# Side-chain swaps in a minibinder for a Rap1a immunity protein

Our target is a Rap1a immunity protein domain-containing protein.

Target sequence: MKTWMAVGVVLAALQASGMVFADDGGDGVKFVKSCKGLLRYWDGKPSETDYDAGAMGYCVGVVHGVRGTLQILGGELKDDRLRVCLPDDYIEQAGVRAVVKYLDEHPEKLTSLVVSVTMLALRSSYPCK

Starting binder sequence: FLHLNATPKQKEHLIMLLRKFIKEQIDEARQDYKDGKLSKDAAEGIIAGFRDVLAFAIPEVRA

Computed backbone of the complex, before any changes:
């Protein structure tokens, strides 16, 4: 069951207006903008511009992918540096909030690869110890 | 990606699990587009995100 897809499907299905490509994975400024837009979209807030479905998809794709990857790596290697401990009520919206919070708190990370920053953000928000 | 203290056999297994995980997620996003649950742009964005995660997670083979 994919909670992020259920939320995104209901609200995002009518948002596709452009063939604008998703933001590339190396631009942290664009990535945080995309994730903030996604959070505003999920919160039902008005937007001054149309929501960018591709950018929002990219944000949740990265967050969901990193979370699943950390769970696989942490489970298989018994390596606490790779483990995240998610609450039972976790949904990917919380992970997206963790990324935005982390980058707001660590603007020096905006030049880093978005996948690596997402790993840091999830580990920062969901430590096991 | 993080330096992994893993044997070659463990790395092979992890690569298989990660590729399987990402493939399943990409297939699901494509099905959701087909079912009308995602716009084309949303599905393409999600898939690009999964591909970037896989590219980061699987160590580049040093030949």
């Amino acid at each position: 069951m994919k909670t992020w897809m259920a939320v995104g499907v209901v609200l995002a299905a009518l948002q596709a207006s452009g063939m604008v490509f998703a933001d590339d994975g190396g631009d942290g400024v664009k990535f945080v903008k995309s994730c903030k837009g996604l959070l505003r979209y999920w919160d039902g807030k008005p937007s001054e511009t149309d929501y960018d479905a591709g950018a929002m998809g990219y944000c949740v794709g990265v967050v969901h992918g990193v979370r699943g990857t950390l769970q696989i790596l942490g489970g298989e290697l018994k390596d606490d540096r790779l483990r995240v401990c998610l609450p039972d009520d976790y949904i990917e919206q919380a992970g997206v909030r963790a990324v935005v919070k982390y980058l707001d708190e660590h603007p020096e990370k905006l030049t880093s690869l978005v996948v690596s920053v997402t790993m840091l953000a999830l580990r920062s928000s969901y430590p096991c110890k | 990606f993080l330096h992994l203290n893993a044997t070659p056999k463990q790395k092979e297994h992890l690569i298989m699990l990660l590729r399987k995980f990402i493939k399943e997620q990409i297939d699901e996003a494509r099905q959701d587009y087909k079912d009308g649950k995602l716009s084309k742009d949303a599905a393409e964005g999600i898939i690009a995100g999964f591909r970037d995660v896989l590219a980061f997670a699987i160590p580049e083979v040093r030949a």

All the structures and binding effects we discuss are computed predictions, not measurements.

## 1. Position 12

We begin with lysine in place of Glu12, a residue of the binder's first helix with no stable target contact. The predicted effect is neutral, so the starting design remains the incumbent, our best so far. Lysine finds no partner either, which probably explains why reversing the charge matters so little.

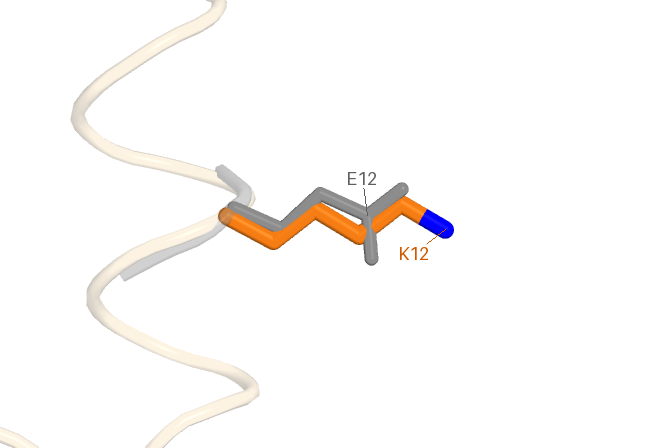
Lysine in place of Glu12, with no target residue near enough to draw; close-ups show old side chains gray, new ones orange and target residues blue. Here and below, any dashes link polar atoms that lie close in one sampled model; the description keeps to bonds found in a majority of the models.

## 2. Positions 6 and 48

Next, serine goes in place of Ala6, a loop residue grazing the target's Leu77, and asparagine in place of Ala48, which rests on the target's Tyr58 from the second helix. The pair is computed to be neutral and is set aside. Both new residues keep the old contacts, suggesting that these sites tolerate modest polar groups.

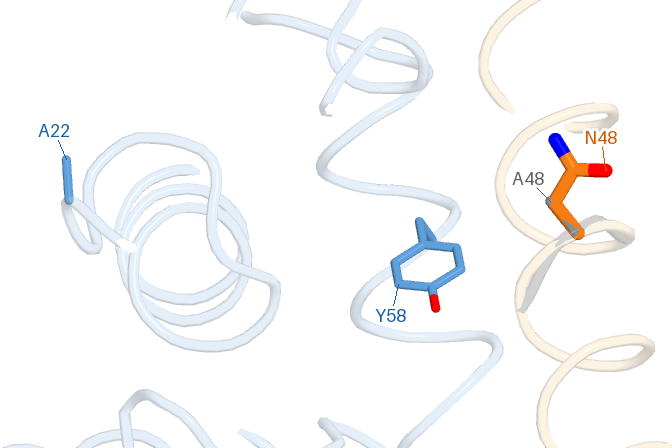
Asparagine in place of Ala48, with target Ala22 and Tyr58.

## 3. Position 41

Now take glutamate in place of Asp41, which lies against the target's Ala16 from the second helix. Predicted binding hardly moves, and we keep the incumbent. The longer side chain has the same charge and only brushes target Ala53 and Gly54, apparently gaining nothing from its reach.

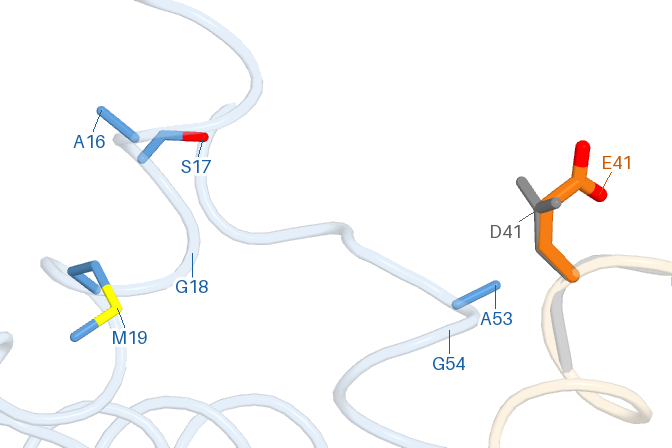
Glutamate in place of Asp41, with target residues including Ala16, Ala53 and Gly54.

## 4. Position 14

In the first helix, Leu14 nestles against the target's Leu73, Glu76 and Leu77. What happens with serine in place of Leu14? The predicted effect is neutral, and leucine stays. Serine only skims those same residues, so the leucine's packing seems to contribute less than its appearance suggests.

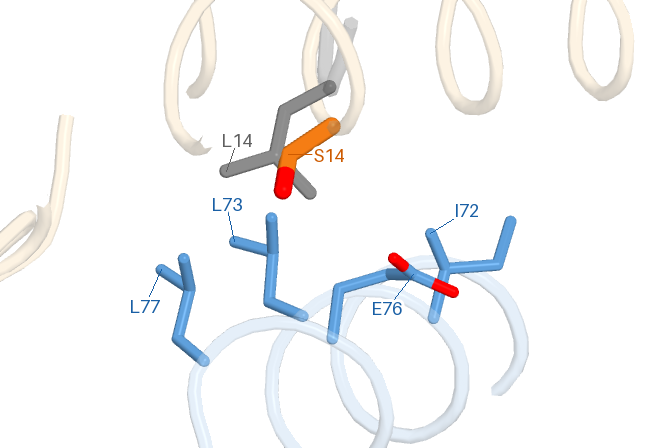
Serine in place of Leu14, with target Ile72, Leu73, Glu76 and Leu77.

## 5. Positions 25 and 37

Here we have methionine in place of Gln25, which hydrogen-bonds to and packs against the target's His64. With it comes glutamine in place of Lys37, in the loop between the helices, lightly touching target Gly8, Val9 and Ala13.

The result is neither a better nor a poorer predicted binder, and is dropped. Methionine keeps the His64 packing without the hydrogen bond, while glutamine meets target Met5 and makes a backbone hydrogen bond with Val9. The changes may offset each other, or both may matter little.

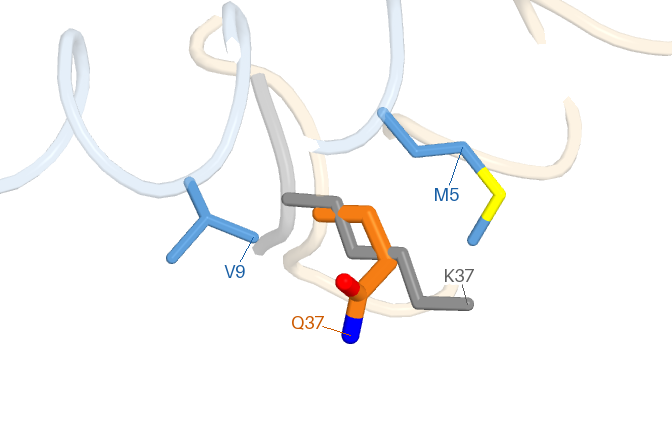
Glutamine in place of Lys37, with target Met5 and Val9.

## 6. Position 32

This round puts glutamine in place of Asp32, a first-helix residue with no lasting target contact. The swap is computed to be neutral, leaving the incumbent standing. Glutamine just reaches target Trp4 and Gly8, presumably too lightly to count.

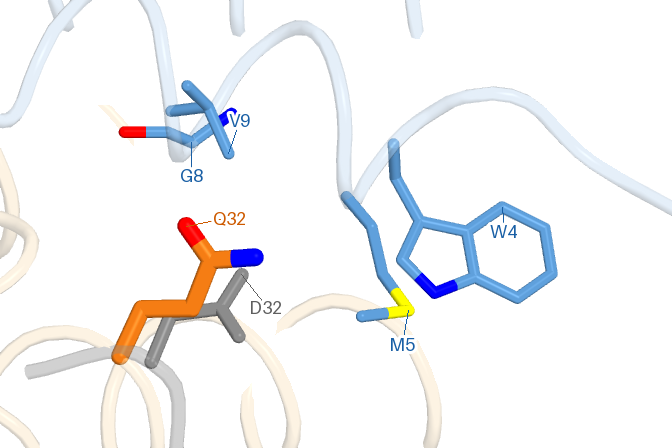
Glutamine in place of Asp32, with target Trp4, Met5, Gly8 and Val9.

## 7. Positions 14 and 37

Consider alanine in place of Leu14, on the target's Leu73, Glu76 and Leu77, together with glutamine in place of Lys37, at the fringe near target Val9. Again the predicted effect is neutral, and neither swap is kept.

The binder shifts, with alanine against target Glu76 and Leu77 and glutamine grazing Val10. The binder's Leu18 also leaves target Ile72. As with serine, position 14 appears to manage with a small residue.

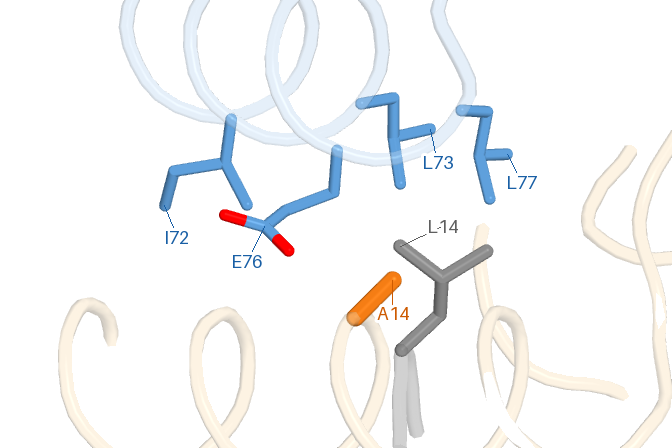
Alanine in place of Leu14, with target Ile72, Leu73, Glu76 and Leu77.

## 8. Position 38

We try tyrosine in place of Leu38, a loop residue leaning on the target's Val9. Predicted binding is about level, so the incumbent holds. The binder repositions and tyrosine finds no stable contact, which suggests that the Val9 contact is dispensable.

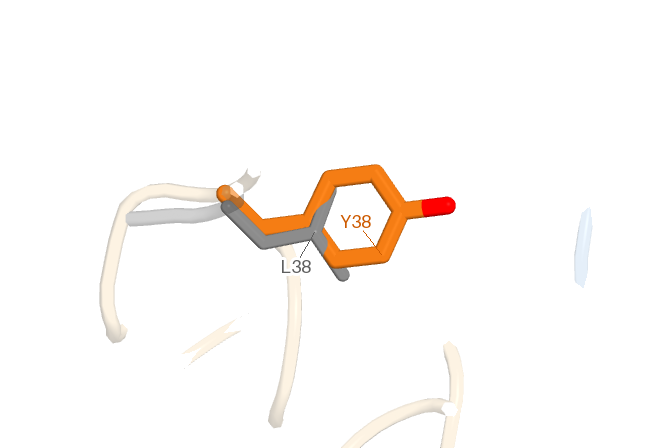
Tyrosine in place of Leu38, with the old binder overlaid on the new pose and no target residue near enough to draw.

## 9. Position 42

From the second helix, Ala42 lightly touches the target's Ala53, Gly54 and Gly57. Valine in place of Ala42 is computed to be neutral and is not retained. Valine sits more firmly on target Ala53, but that small nonpolar contact seems to add little.

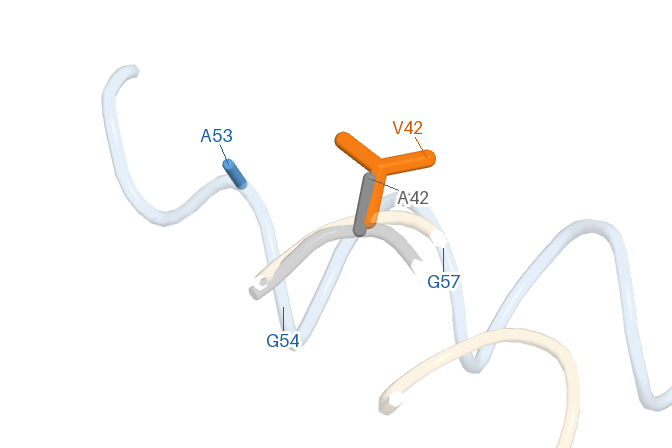
Valine in place of Ala42, with target Ala53, Gly54 and Gly57.

## 10. Positions 4 and 6

In the binder's opening loop, we put threonine in place of Leu4, which packs against the target's Leu77, and valine in place of Ala6, which grazes it. The predicted effect is neutral, and the incumbent stays. In a shifted pose, threonine has no stable contact and valine takes over on Leu77. One nonpolar contact may simply stand in for the other.

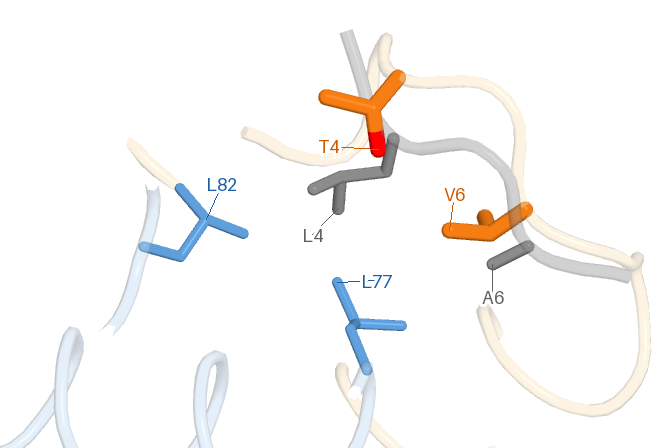
Threonine in place of Leu4 and valine in place of Ala6, with target Leu77 and Leu82.

## 11. Position 13

Next comes tyrosine in place of His13, a first-helix residue just reaching the target's Glu76. This is an equally good predicted binder, and histidine stays. Tyrosine lies more fully against Glu76, though covering a charged side chain probably offers little reward.

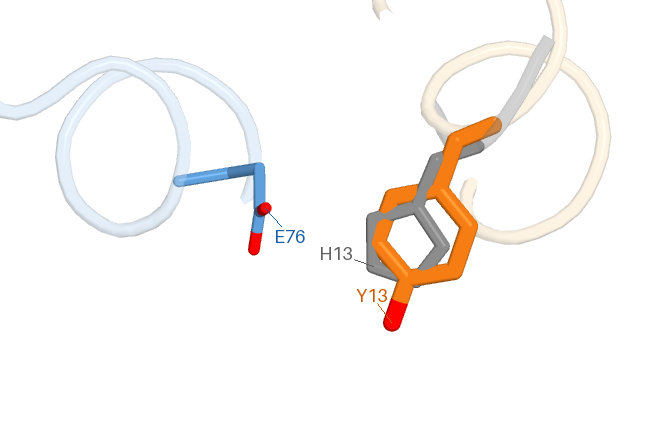
Tyrosine in place of His13, with target Glu76.

## 12. Position 52

Now we put valine in place of Asp52, in the second helix, where the aspartate hydrogen-bonds to and packs against the target's Tyr58. The swap is computed to be favorable, and this design becomes the incumbent.

Valine packs against target Tyr58 and Asp23. Elsewhere, the binder's Ala48 leaves Tyr58 and its Phe56 leaves target Ser116. Why give up a hydrogen bond? Plausibly, a nonpolar group costs less to remove from water than a carboxylate, and it avoids placing negative charge near target Asp23.

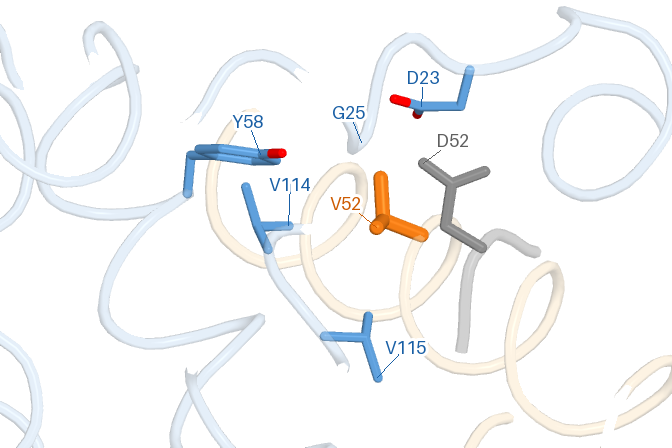
Valine in place of Asp52, with target Asp23, Gly25, Tyr58, Val114 and Val115.

## 13. Positions 28 and 34

With Val52 carried forward, we try valine in place of Glu28, which brushes the target's Met1, Lys2 and Met5, and methionine in place of Lys34, which has no stable contact. Both are in the first helix.

The predicted effect is negative, and we discard the pair. The pose moves, and neither new residue holds on to the target. Exposing nonpolar groups or losing attraction to target Lys2 could be responsible, but we cannot separate the swaps.

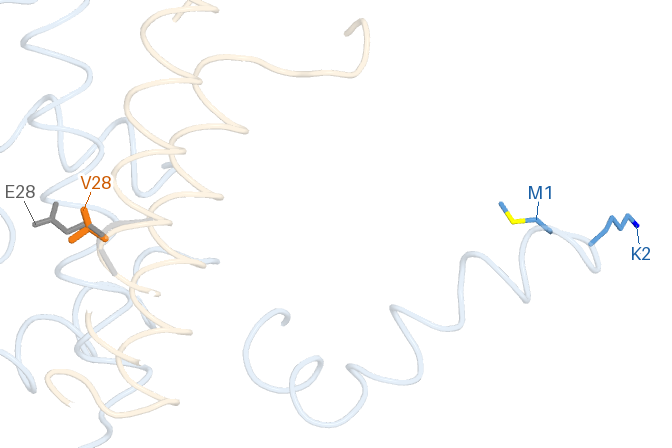
Valine in place of Glu28, with target Met1 and Lys2.

## 14. Positions 2 and 50

This round has valine in place of Leu2, a loop residue on the target's Met119, and tryptophan in place of Phe50, which lies from the second helix across target Gly61, His64 and Gly65. The result is a far poorer predicted binder, so the incumbent remains.

Valine only grazes target Arg81. Tryptophan hydrogen-bonds to His64 and the Gly61 backbone, but the binder shifts and its Gln25 loses its own bond to His64. The larger ring may fit poorly on this glycine-rich surface, although the swap at position 2 could also be to blame.

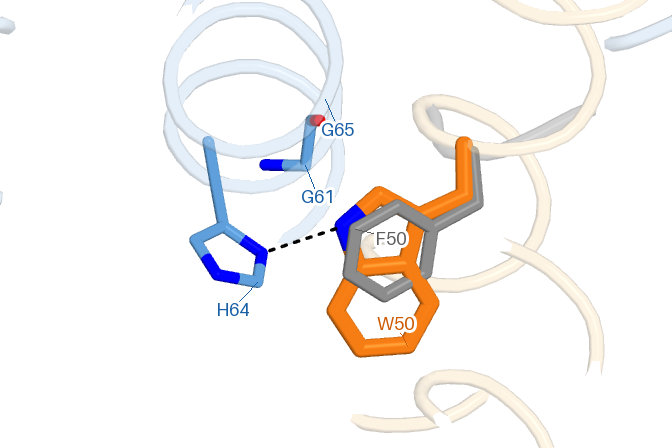
Tryptophan in place of Phe50, with target Gly61, His64 and Gly65 and the old binder overlaid on the new pose.

## 15. Position 37

In the incumbent, the loop residue Lys37 has no stable target contact. Leucine in place of Lys37 is computed to be unfavorable, and lysine stays.

Leucine only skims target Met5 and Val9. Farther away, the binder's Phe56 loses target Met119, while its Phe1 gains Thr69 and Leu73 and its Glu28 forms a salt bridge with target Lys2. These mixed changes give no clear explanation. Since glutamine was tolerated in earlier pairs, this loop may prefer a polar residue.

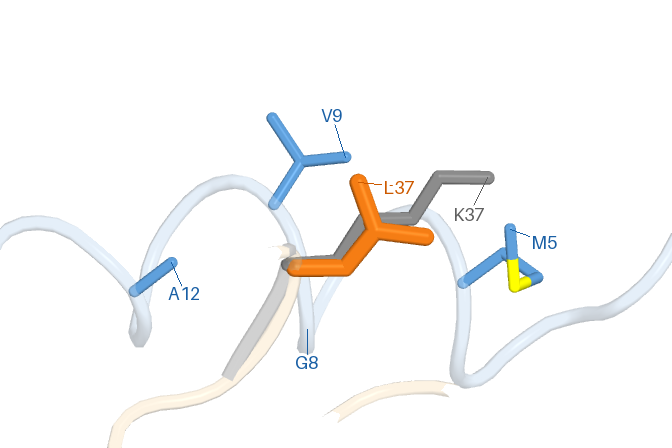
Leucine in place of Lys37, with target Met5, Gly8, Val9 and Ala12 and the old binder overlaid on the new pose.

## 16. Position 17

Take phenylalanine in place of Leu17, which packs from the first helix against the target's Ile72 and Glu76. The predicted effect is strongly negative, and we keep leucine.

The ring retains Glu76 but loses Ile72, the pose shifts, and the binder's Phe56 leaves target Met119. Both side chains are nonpolar, so shape is the likely issue: a broad, flat ring may not fit where branched leucine does.

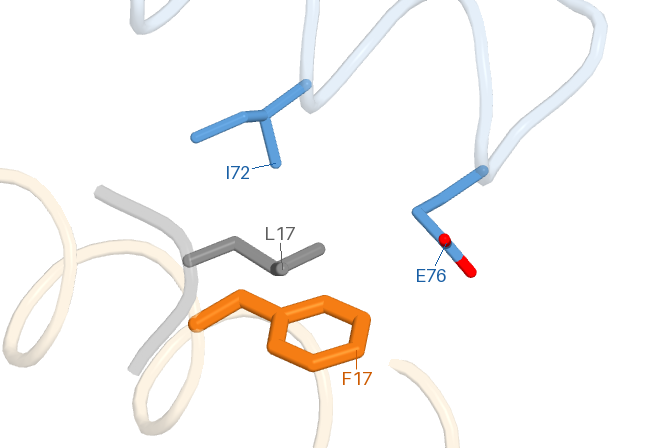
Phenylalanine in place of Leu17, with target Ile72 and Glu76.

## 17. Positions 14 and 27

Here we put arginine in place of Leu14, on the target's Leu73, Glu76 and Leu77, and tyrosine in place of Asp27, a first-helix residue without a stable contact. Together they are computed to be highly unfavorable and are dropped.

Arginine lies against Leu73 and Leu77 with no salt bridge to Glu76, and tyrosine finds no partner. The binder moves, and its Leu4 loses target Leu77. A site that accepts serine and alanine may still reject a long, charged residue, though the tyrosine's share is unknown.

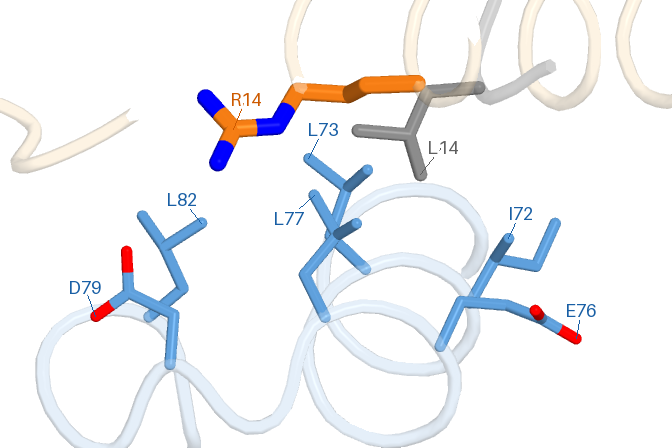
Arginine in place of Leu14, with target residues including Leu73, Glu76 and Leu77.

## 18. Positions 37 and 45

We pair tyrosine in place of Lys37, which has no stable contact, with arginine in place of Gly45, a second-helix residue making a backbone hydrogen bond with the target's Tyr58. This is a much poorer predicted binder, and the incumbent holds.

Tyrosine finds no partner. Arginine packs against target Gly54 and Tyr58 without the backbone bond, and the binder's Asp41 comes near the like-charged target Asp52. Arginine may spoil the close approach that glycine allows, but the leucine result suggests position 37 could contribute too.

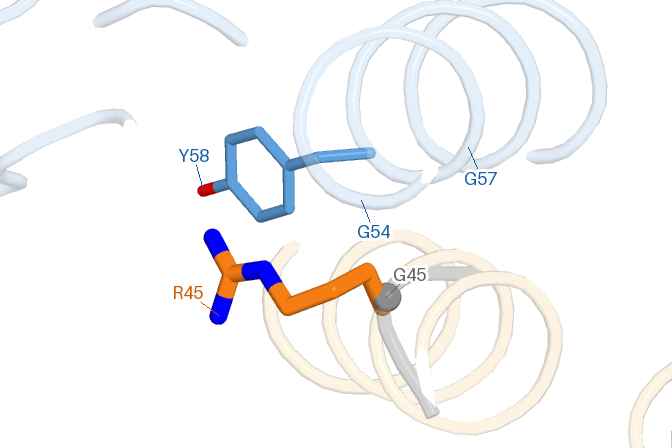
Arginine in place of Gly45, with target Gly54, Gly57 and Tyr58 and the old binder overlaid on the new pose.

## 19. Positions 1 and 46

Now we have valine in place of Phe1, which in the incumbent rests on the target's Ser116, Met119 and Leu120, and glutamine in place of Ile46, which packs from the second helix against target Trp4, Gly57 and Val60. The predicted effect is positive, and this design becomes the incumbent.

Valine has no stable contact. Glutamine keeps Gly57 and Val60 and adds a backbone-to-backbone hydrogen bond with Gly57. As the pose shifts, the binder's Gly45 loses its bond to target Tyr58, its Ala42 settles on Ala53, and its Phe56 regains Ser116. The second helix may be better seated, but neither swap can take the credit alone.

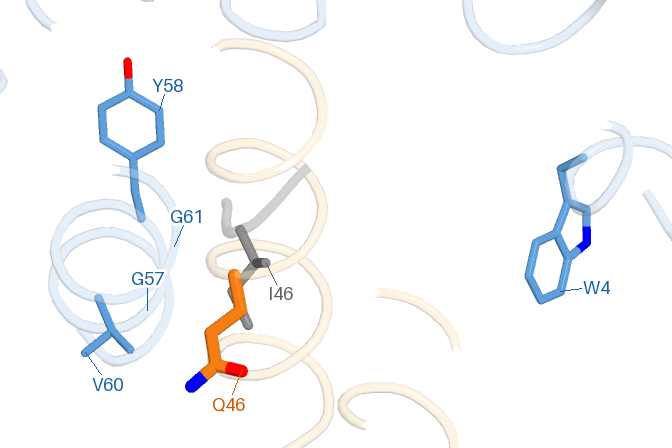
Glutamine in place of Ile46, with target Trp4, Gly57, Tyr58, Val60 and Gly61.

## What this target wants

The best design has valine in place of Phe1, glutamine in place of Ile46 and valine in place of Asp52. It is a better predicted binder than the start, with a confidently modelled interface.

Final binder sequence: VLHLNATPKQKEHLIMLLRKFIKEQIDEARQDYKDGKLSKDAAEGQIAGFRVVLAFAIPEVRA

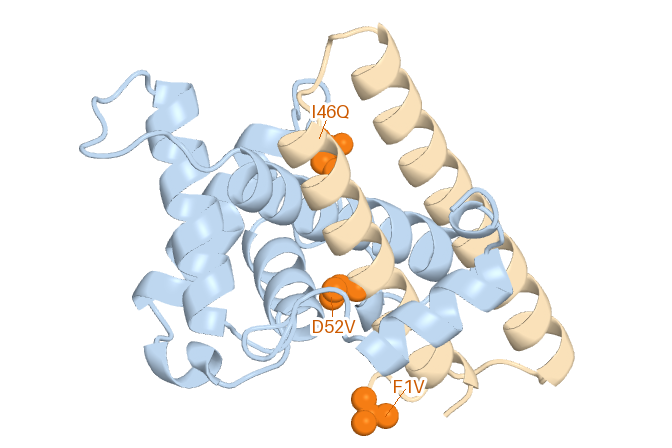
The final complex, with the target pale blue, the binder pale orange and the side chains that differ from the start as orange spheres.

The predictions favor nonpolar side chains fitted along the target's glycine-rich helical surface. From the first helix, Leu17, Leu18 and Phe21 surround target Ile72, while Gln25 hydrogen-bonds to target His64. From the second, Phe50 covers target Gly61 and Gly65, Val53 meets Val62 and Val66, and Phe56 rests on Leu113, Val115, Ser116 and Met119. In the opening loop, Leu2 and His3 make backbone hydrogen bonds to target Arg81. Several of these binder residues were never varied, so their importance is inferred from the structure.

The clearest single-swap preferences are for valine over aspartate at binder position 52, which ends up against target Gly25, and for leucine over phenylalanine at 17. Glutamine at 46 is favored in company with valine at 1. Position 14 tolerates small residues, and 37 seems best left polar.

The predictions argue against leucine at 37 and, less certainly because they came in pairs, against arginine at 14 or 45, tryptophan at 50, and nonpolar replacements at 28 and 34. Overall, they favor preserving the close fit of the two helices over adding bulk.